# Interface mutations in a minibinder against a DUF4332 domain-containing protein

The starting design is a 63-residue helical minibinder modelled against a DUF4332 domain-containing protein from Streptomycetaceae. All structures and outcomes here are computational predictions, evaluated at the interface, and none is measured.

Target sequence: MEKVPVTVWIYAYLAGQLDLLKKRYAEEQKATLEELVRQGNTKKEARIIVARMRPVEWPGLETVVARAVERRLAEPDLAGPWRPLTMVEEEELALAGRWPGPSLGVTMRQRNYKLPADLVTRLRTAAWRVSEKPLRELRERGLVGSGLVFSDAEKTMRDELSKQLYPVPRIVREALARYGPAASG

Starting binder sequence: MSEEEDEYLDIFLKVQKKFAEKGDDALLEKISQVDNETANRAMQLFVEGASDEEIEAFLKEKR

Predicted complex (target, then binder):
């Protein structure tokens, strides 16, 4: 299965919890290996058993993210069906890293996950289809662009329209918040 | 991993399970505005049955 990298910004506490989950998984794998050897398996046999358990018991964080994203994309607001993106729309989405975001001082951490290519296509398609109308409205009102100074009324309008945007990082952030480690089981 | 870190992860997993059942991440947004220790304490209050108002009051006190 082909995988492609996705860069996202997630809540700092969630990033920390995912790091702890990875550490717990590593410790559990080591403890399981040691117990299997104590029970009379050779080290080679124990490693084979642990390797077979790993996808179910201790999925990699990329698998945790993929499963969470699949569940988020199944929810009614993102499920579609969506028409595929045109080439022009894909080009615009590739440049969408400049979408306005919330004005809150929320602490985030950057993470990179390699996700299945077909899932990323579905993710990008949903992101664009939900976001295209509010993004067009932001552009038409002159509420996007670097170096602009906005009145209080313009900031309010920009914030309200920005809340309707679903860029890929937001979808992944919400997926992990709702379904992350819990969905892995 | 320390016992404290294990405890925090267990609480977080219980909170996420409840959010998955509800489809609501409002608490996670509120706790993202505080440090990790305060966030973990707020999650513990949630698991122990505290109301949204009680958790919001706790978070206001810590901001």
């Amino acid at each position: 299965m082909e995988k492609v990298p996705v860069t996202v910004w997630i809540y700092a506490y969630l990033a920390g919890q995912l790091d702890l989950l990875k550490k717990r998984y590593a410790e559990e794998q080591k403890a399981t290996l040691e117990e299997l050897v104590r029970q009379g398996n050779t080290k080679k046999e124990a490693r084979i058993i642990v390797a077979r358990m790993r996808p179910v018991e201790w999925p990699g964080l990329e698998t945790v993210v993929a499963r969470a994203v699949e569940r988020r994309l199944a929810e009614p607001d993102l499920a579609g069906p969506w028409r595929p993106l045109t080439m022009v729309e894909e080009e615009e989405l590739a440049l969408a890293g400049r979408w306005p975001g919330p004005s809150l001082g929320v602490t985030m951490r950057q993470r990179n996950y390699k996700l299945p290519a077909d899932l990323v296509t579905r993710l990008r398609t949903a992101a664009w289809r939900v976001s295209e109308k509010p993004l067009r409205e932001l552009r038409e009102r002159g509420l996007v662009g670097s170096g602009l100074v906005f009145s209080d009324a313009e900031k309010t309008m920009r914030d309200e329209l920005s809340k309707q945007l679903y860029p890929v990082p937001r979808i992944v952030r919400e997926a992990l918040a709702r379904y992350g480690p819990a969905a892995s089981g | 991993m320390s016992e404290e870190e294990d405890e925090y992860l267990d609480i977080f997993l219980k909170v996420q399970k409840k959010f998955a059942e509800k489809g609501d991440d409002a608490l996670l947004e509120k706790i993202s505005q505080v440090d990790n220790e305060t966030a973990n304490r707020a999650m513990q209050l949630f698991v122990e049955g505290a109301s949204d108002e009680e958790i919001e009051a706790f978070l206001k006190e810590k901001r």

The binder's first helix lies across target Leu20, Leu21 and Pro181, with acidic side chains facing target Lys23 and Arg24. Further along, binder Gln16 meets the backbone near the target's C-terminus, and binder Asp25 pairs with target Arg178. The second and third helices gather around target Tyr13. Each design derives from the current lead, initially this one.

## Methionine in place of Phe12, phenylalanine in place of Ser32

Binder Phe12 rests against target Tyr13, Leu14, Gln17 and Pro181, and binder Ser32 against target Tyr11. In the prediction, the double mutant looks like a step backward and is dropped. It cannot be placed reliably on the target. Losing a ring at position 12 or adding bulk at 32 could each be responsible.

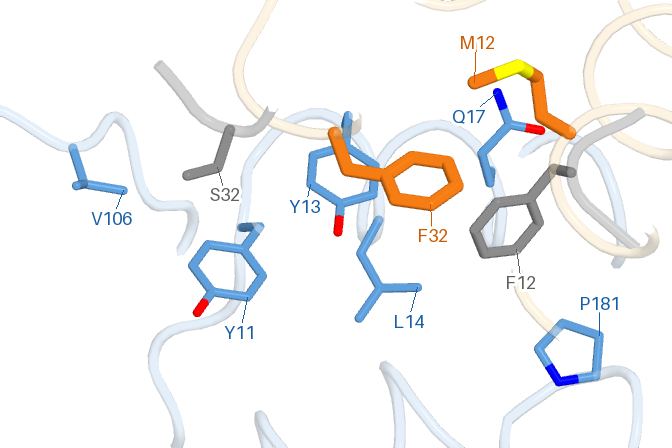
Met12 and Phe32 overlaid on the earlier pose near target Tyr11, Tyr13 and Pro181, with old side chains gray, new ones orange and target residues blue. These views use one predicted model apiece and draw its polar contacts as dashes; the discussion ignores those that don't recur across predictions.

## Aspartate in place of Glu29

Binder Glu29, in the second helix, has no persistent target partner. The variant's predicted affinity is similar to that of the current lead, which stays unchanged. Aspartate also finds no lasting contact, so shortening the side chain while keeping its charge probably matters little.

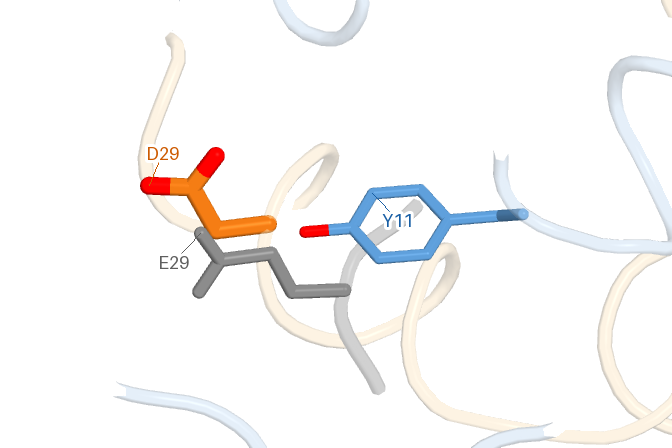
Aspartate in place of Glu29, with target Tyr11.

## Threonine in place of Lys22

Binder Lys22, late in the first helix, makes no consistent contact with the target. Relative to the current lead, this design is predicted to bind far better, and Thr22 is carried forward.

Threonine does not engage the target either, but binder Ala20 now touches target Arg178, and binder Gly23 forms a backbone hydrogen bond to it. Target Tyr11 trades packing with binder Ser32 for Leu28, while binder Asn36 leaves target Tyr13. The benefit is probably indirect, perhaps through a repositioned helix end.

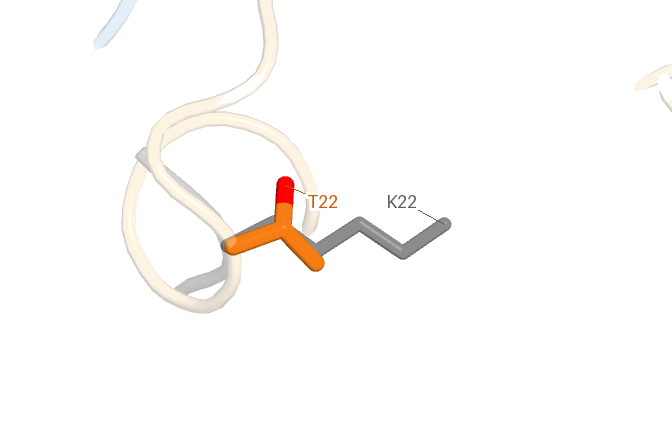
Threonine in place of Lys22, with the old binder overlaid on the new pose.

## Glutamate in place of Met1

Binder Met1 lies against target Leu20, Lys23 and Arg24 and makes a backbone hydrogen bond to target Glu27. The variant's modelled grip loosens sharply, so methionine stays. No dependable binding arrangement emerges. Despite the nearby positive charges, this site may need a nonpolar group to cover the leucine and the hydrocarbon stems of the basic residues.

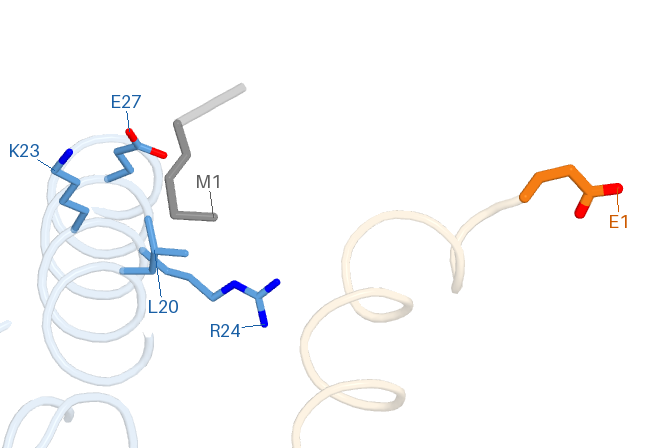
Glutamate in place of Met1, overlaid on the earlier pose beside target Leu20, Lys23, Arg24 and Glu27.

## Phenylalanine in place of Leu13, glycine in place of Ser32

In the current lead, Leu13 touches target Pro181, and Ser32 makes a backbone hydrogen bond to target Thr107. This mutant looks like an improvement in the model, and both mutations are kept.

Phe13 spans target Pro181 and Ala182, while Gly32 only grazes target Tyr11, Tyr13 and Thr107. Binder Phe19 gains contact with target Tyr179, and binder Leu28 a backbone hydrogen bond to target Tyr13. Some packing is lost elsewhere, and binder Glu29 approaches the like-charged target Glu174. The broader ring may cover more surface, or glycine may let the second helix settle closer; their contributions cannot be separated.

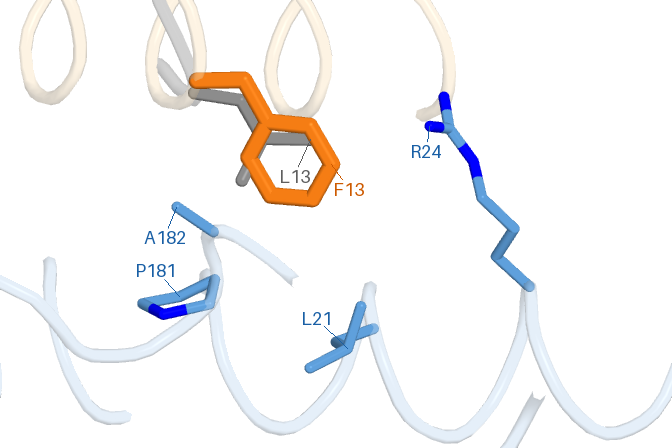
Phenylalanine in place of Leu13, with target Leu21, Arg24, Pro181 and Ala182.

## Asparagine in place of Gln16, isoleucine in place of Leu28

Binder Gln16 hydrogen-bonds to the backbone of target Leu176, Ala177 and Ala182. Binder Leu28 touches target Ala177 and Tyr13, with a backbone hydrogen bond to the latter. Computed affinity is much lower than the current lead's, and neither mutation is retained.

Asn16 keeps only the Ala177 hydrogen bond, and Ile28 touches Ala177 but loses Tyr13. A shorter amide and a β-branched helix residue could both spoil the fit.

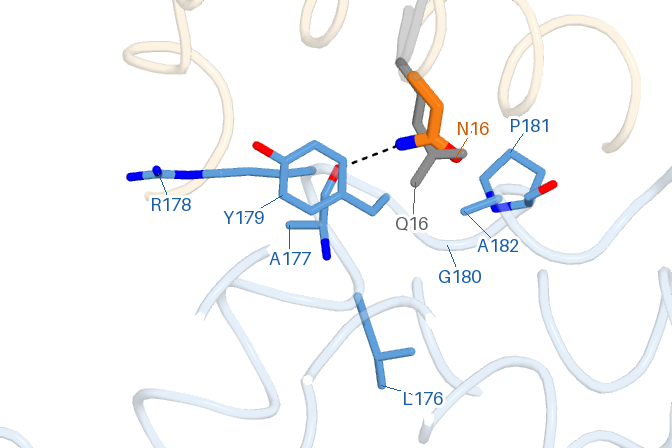
Asparagine in place of Gln16, with target Leu176 through Ala182.

## Tyrosine in place of Glu5, serine in place of Val34

Binder Glu5 contacts target Leu20 and forms a salt bridge with target Lys23, while binder Val34, in a loop, just brushes target Thr107. Relative to the current lead, the design is expected to bind far worse and is discarded. Its position on the target is unresolved. Removing the salt bridge is a plausible cause, although serine may also alter the loop.

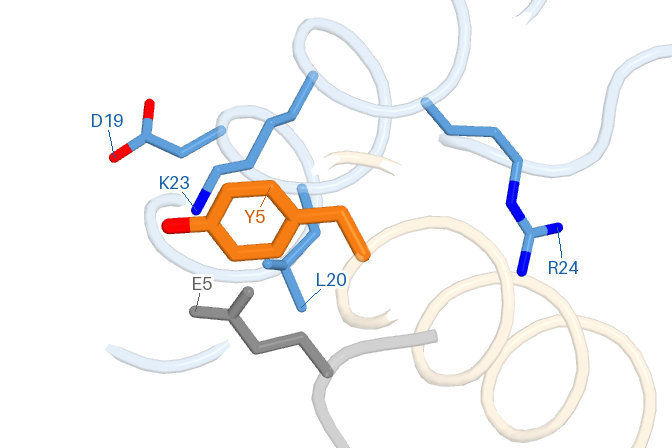
Tyrosine in place of Glu5, overlaid on the earlier pose beside target Leu20, Lys23 and Arg24.

## Asparagine in place of Asp24

Binder Asp24 sits between the first two helices without a stable target contact. The predicted grip weakens greatly, and aspartate is retained.

Asn24 likewise has no partner. Binder Phe19 leaves target Tyr179 and binder Asn40 loses its hydrogen bond to target Gln17, although contacts appear at target Tyr13 and Leu14. These mixed changes do not clearly explain the result; aspartate may help shape the loop.

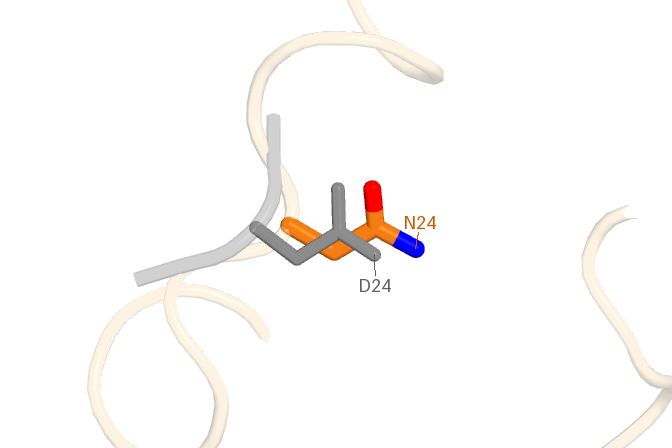
Asparagine in place of binder Asp24.

## Leucine in place of Ile31

Binder Ile31, in the second helix, leans on target Tyr13. The mutant looks like a step forward in predicted binding and becomes the current lead. Leu31 meets the same tyrosine, so the contacts alone do not explain the gain. Leucine's greater helix propensity or different branching may improve the fit.

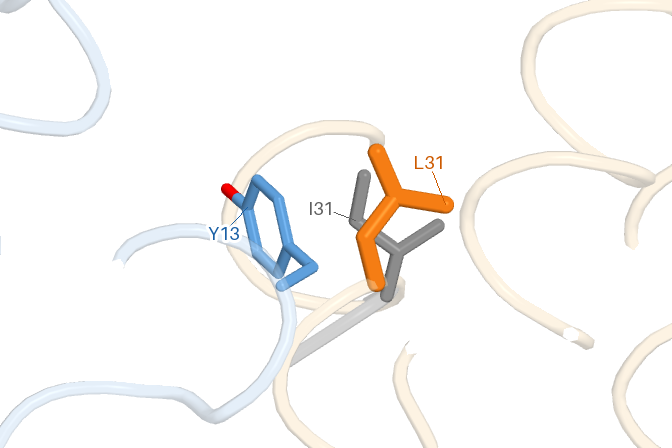
Leucine in place of Ile31, with target Tyr13.

## Proline in place of Asp6

Binder Asp6 holds target Arg24 through a salt bridge and a backbone hydrogen bond. Predicted affinity falls far below that of the current lead, which stands. The model finds no convincing placement for the variant. Proline removes the charge and lacks a backbone amide hydrogen, so it probably both breaks the pairing and distorts the first helix.

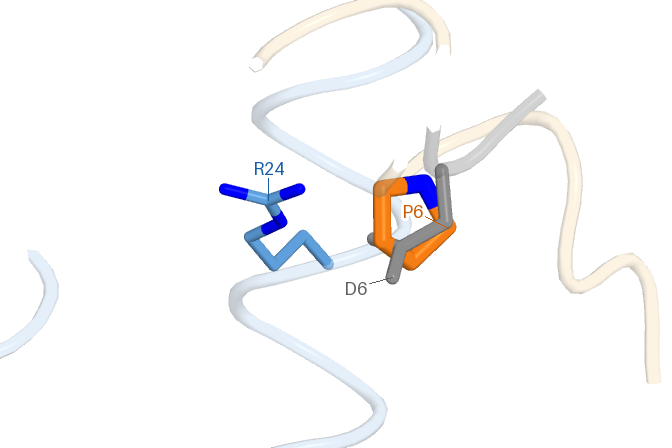
Proline in place of Asp6, overlaid on the earlier pose beside target Arg24.

## Leucine in place of Asp10

Binder Asp10 also forms a salt bridge with target Arg24. Relative to the current lead, this design is predicted to bind worse and is set aside. Leu10 hardly reaches the arginine, and hydrogen bonds from binder Asp6 to target Arg24 and binder Asn40 to target Gln17 disappear. Marginal nonpolar contact apparently cannot replace the charge pair.

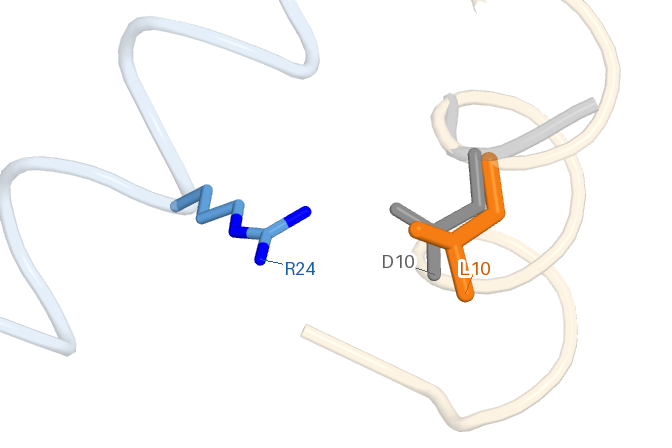
Leucine in place of Asp10, with target Arg24.

## Methionine in place of Phe19, isoleucine in place of Leu31

Binder Phe19 lies against target Arg178 and Tyr179, and binder Leu31 against target Tyr13. The computed grip loosens markedly, and the current lead is unchanged.

Met19 makes no lasting contact, whereas Ile31 still touches Tyr13. Isoleucine was already the less favored residue at position 31, but the larger drop here suggests that losing the aromatic ring adds to the cost.

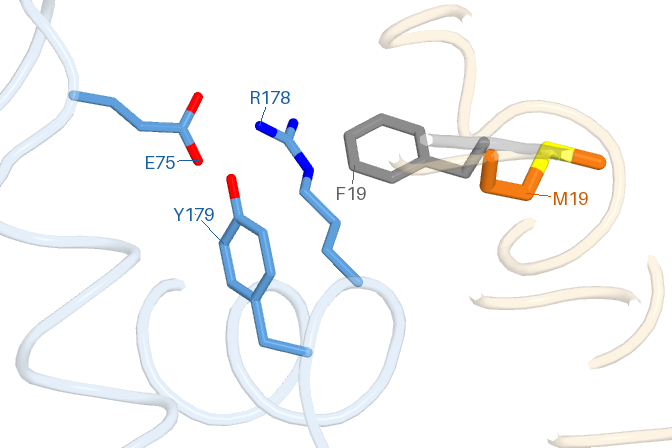
Methionine in place of Phe19, with target Glu75, Arg178 and Tyr179.

## Asparagine in place of Gln16 alone

Binder Gln16 still bonds to the backbone of target Leu176, Ala177 and Ala182. In the prediction, this single mutant looks like a large step backward, so glutamine remains.

Asn16 bonds to target Leu176, Ala177 and Gly180 instead. Binder Phe12 loses target Tyr13, binder Phe19 loses target Tyr179, and binder Asp25 nears the like-charged target Glu174. The shorter side chain may satisfy its amide only by shifting the binder, which could also account for much of the earlier loss alongside Ile28.

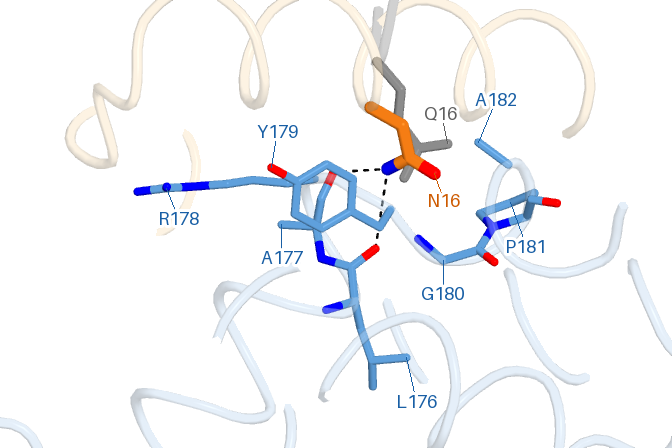
Asparagine in place of Gln16, beside the target segment from Leu176 to Ala182.

## Tyrosine in place of Leu9

Binder Leu9 nestles among target Leu20, Leu21 and Arg24. Modelled affinity is far lower than the current lead's, and leucine is kept. No well-defined complex is predicted. A bulky ring with a polar hydroxyl probably fits poorly into this largely nonpolar patch.

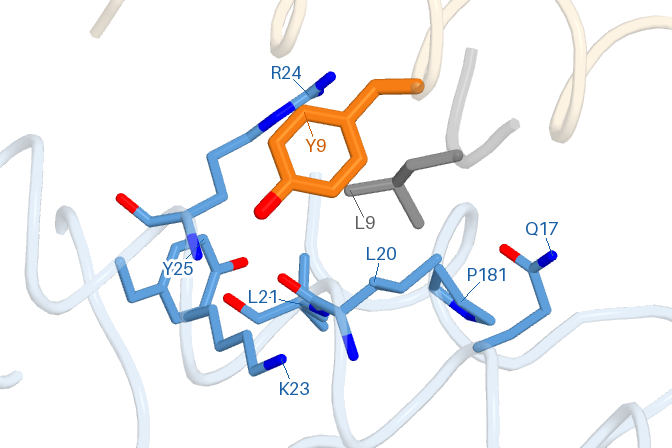
Tyrosine in place of Leu9, overlaid on the earlier pose near target Leu20, Leu21 and Arg24.

## Isoleucine in place of Ala39

Binder Ala39, in the third helix, touches target Tyr13. Relative to the current lead, the design is expected to bind much more weakly and is not adopted. Its binding orientation is uncertain. Where a methyl group already reaches the tyrosine, a larger branched side chain likely causes crowding.

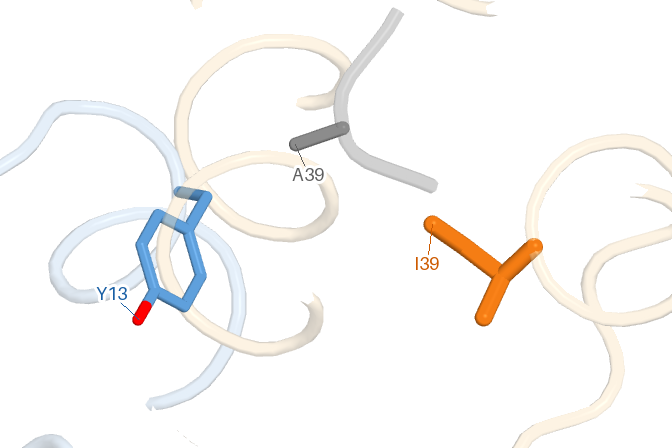
Isoleucine in place of Ala39, overlaid on the earlier pose beside target Tyr13.

## The design with Phe13, Thr22, Leu31 and Gly32

The best design overall carries these four mutations. It has a confidently modelled interface and is predicted to bind far better than the starting design.

Final binder sequence: MSEEEDEYLDIFFKVQKKFAETGDDALLEKLGQVDNETANRAMQLFVEGASDEEIEAFLKEKR

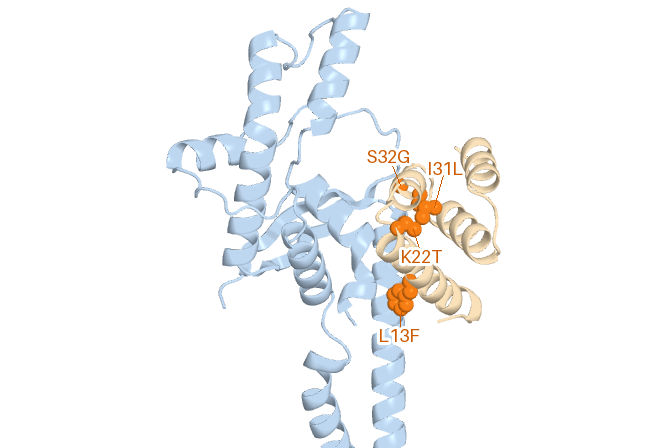
The final complex, with the target pale blue, the binder pale orange and side chains that differ from the start as orange spheres.

## What the predictions favor

The predictions favor a first helix that matches both the nonpolar surface and the positive charge from target Leu20 to Arg24: binder Met1 and Leu9 for packing, and Asp6, Asp10 and probably Glu5 for salt bridges. Near the target's C-terminus, they favor glutamine's full reach at binder position 16. Phenylalanines at 12, 13 and 19 also appear suitable, though each was changed only alongside another mutation.

Around target Tyr13, the preferred binder residues are leucine at 31, a small alanine at 39 and possibly glycine at 32. Binder Thr22 and Asp24 are favored without directly engaging the target. The models argue against proline at 6, added bulk at 9 or 39, an acid at 1, a shorter amide at 16, and removing the acids that face target Arg24.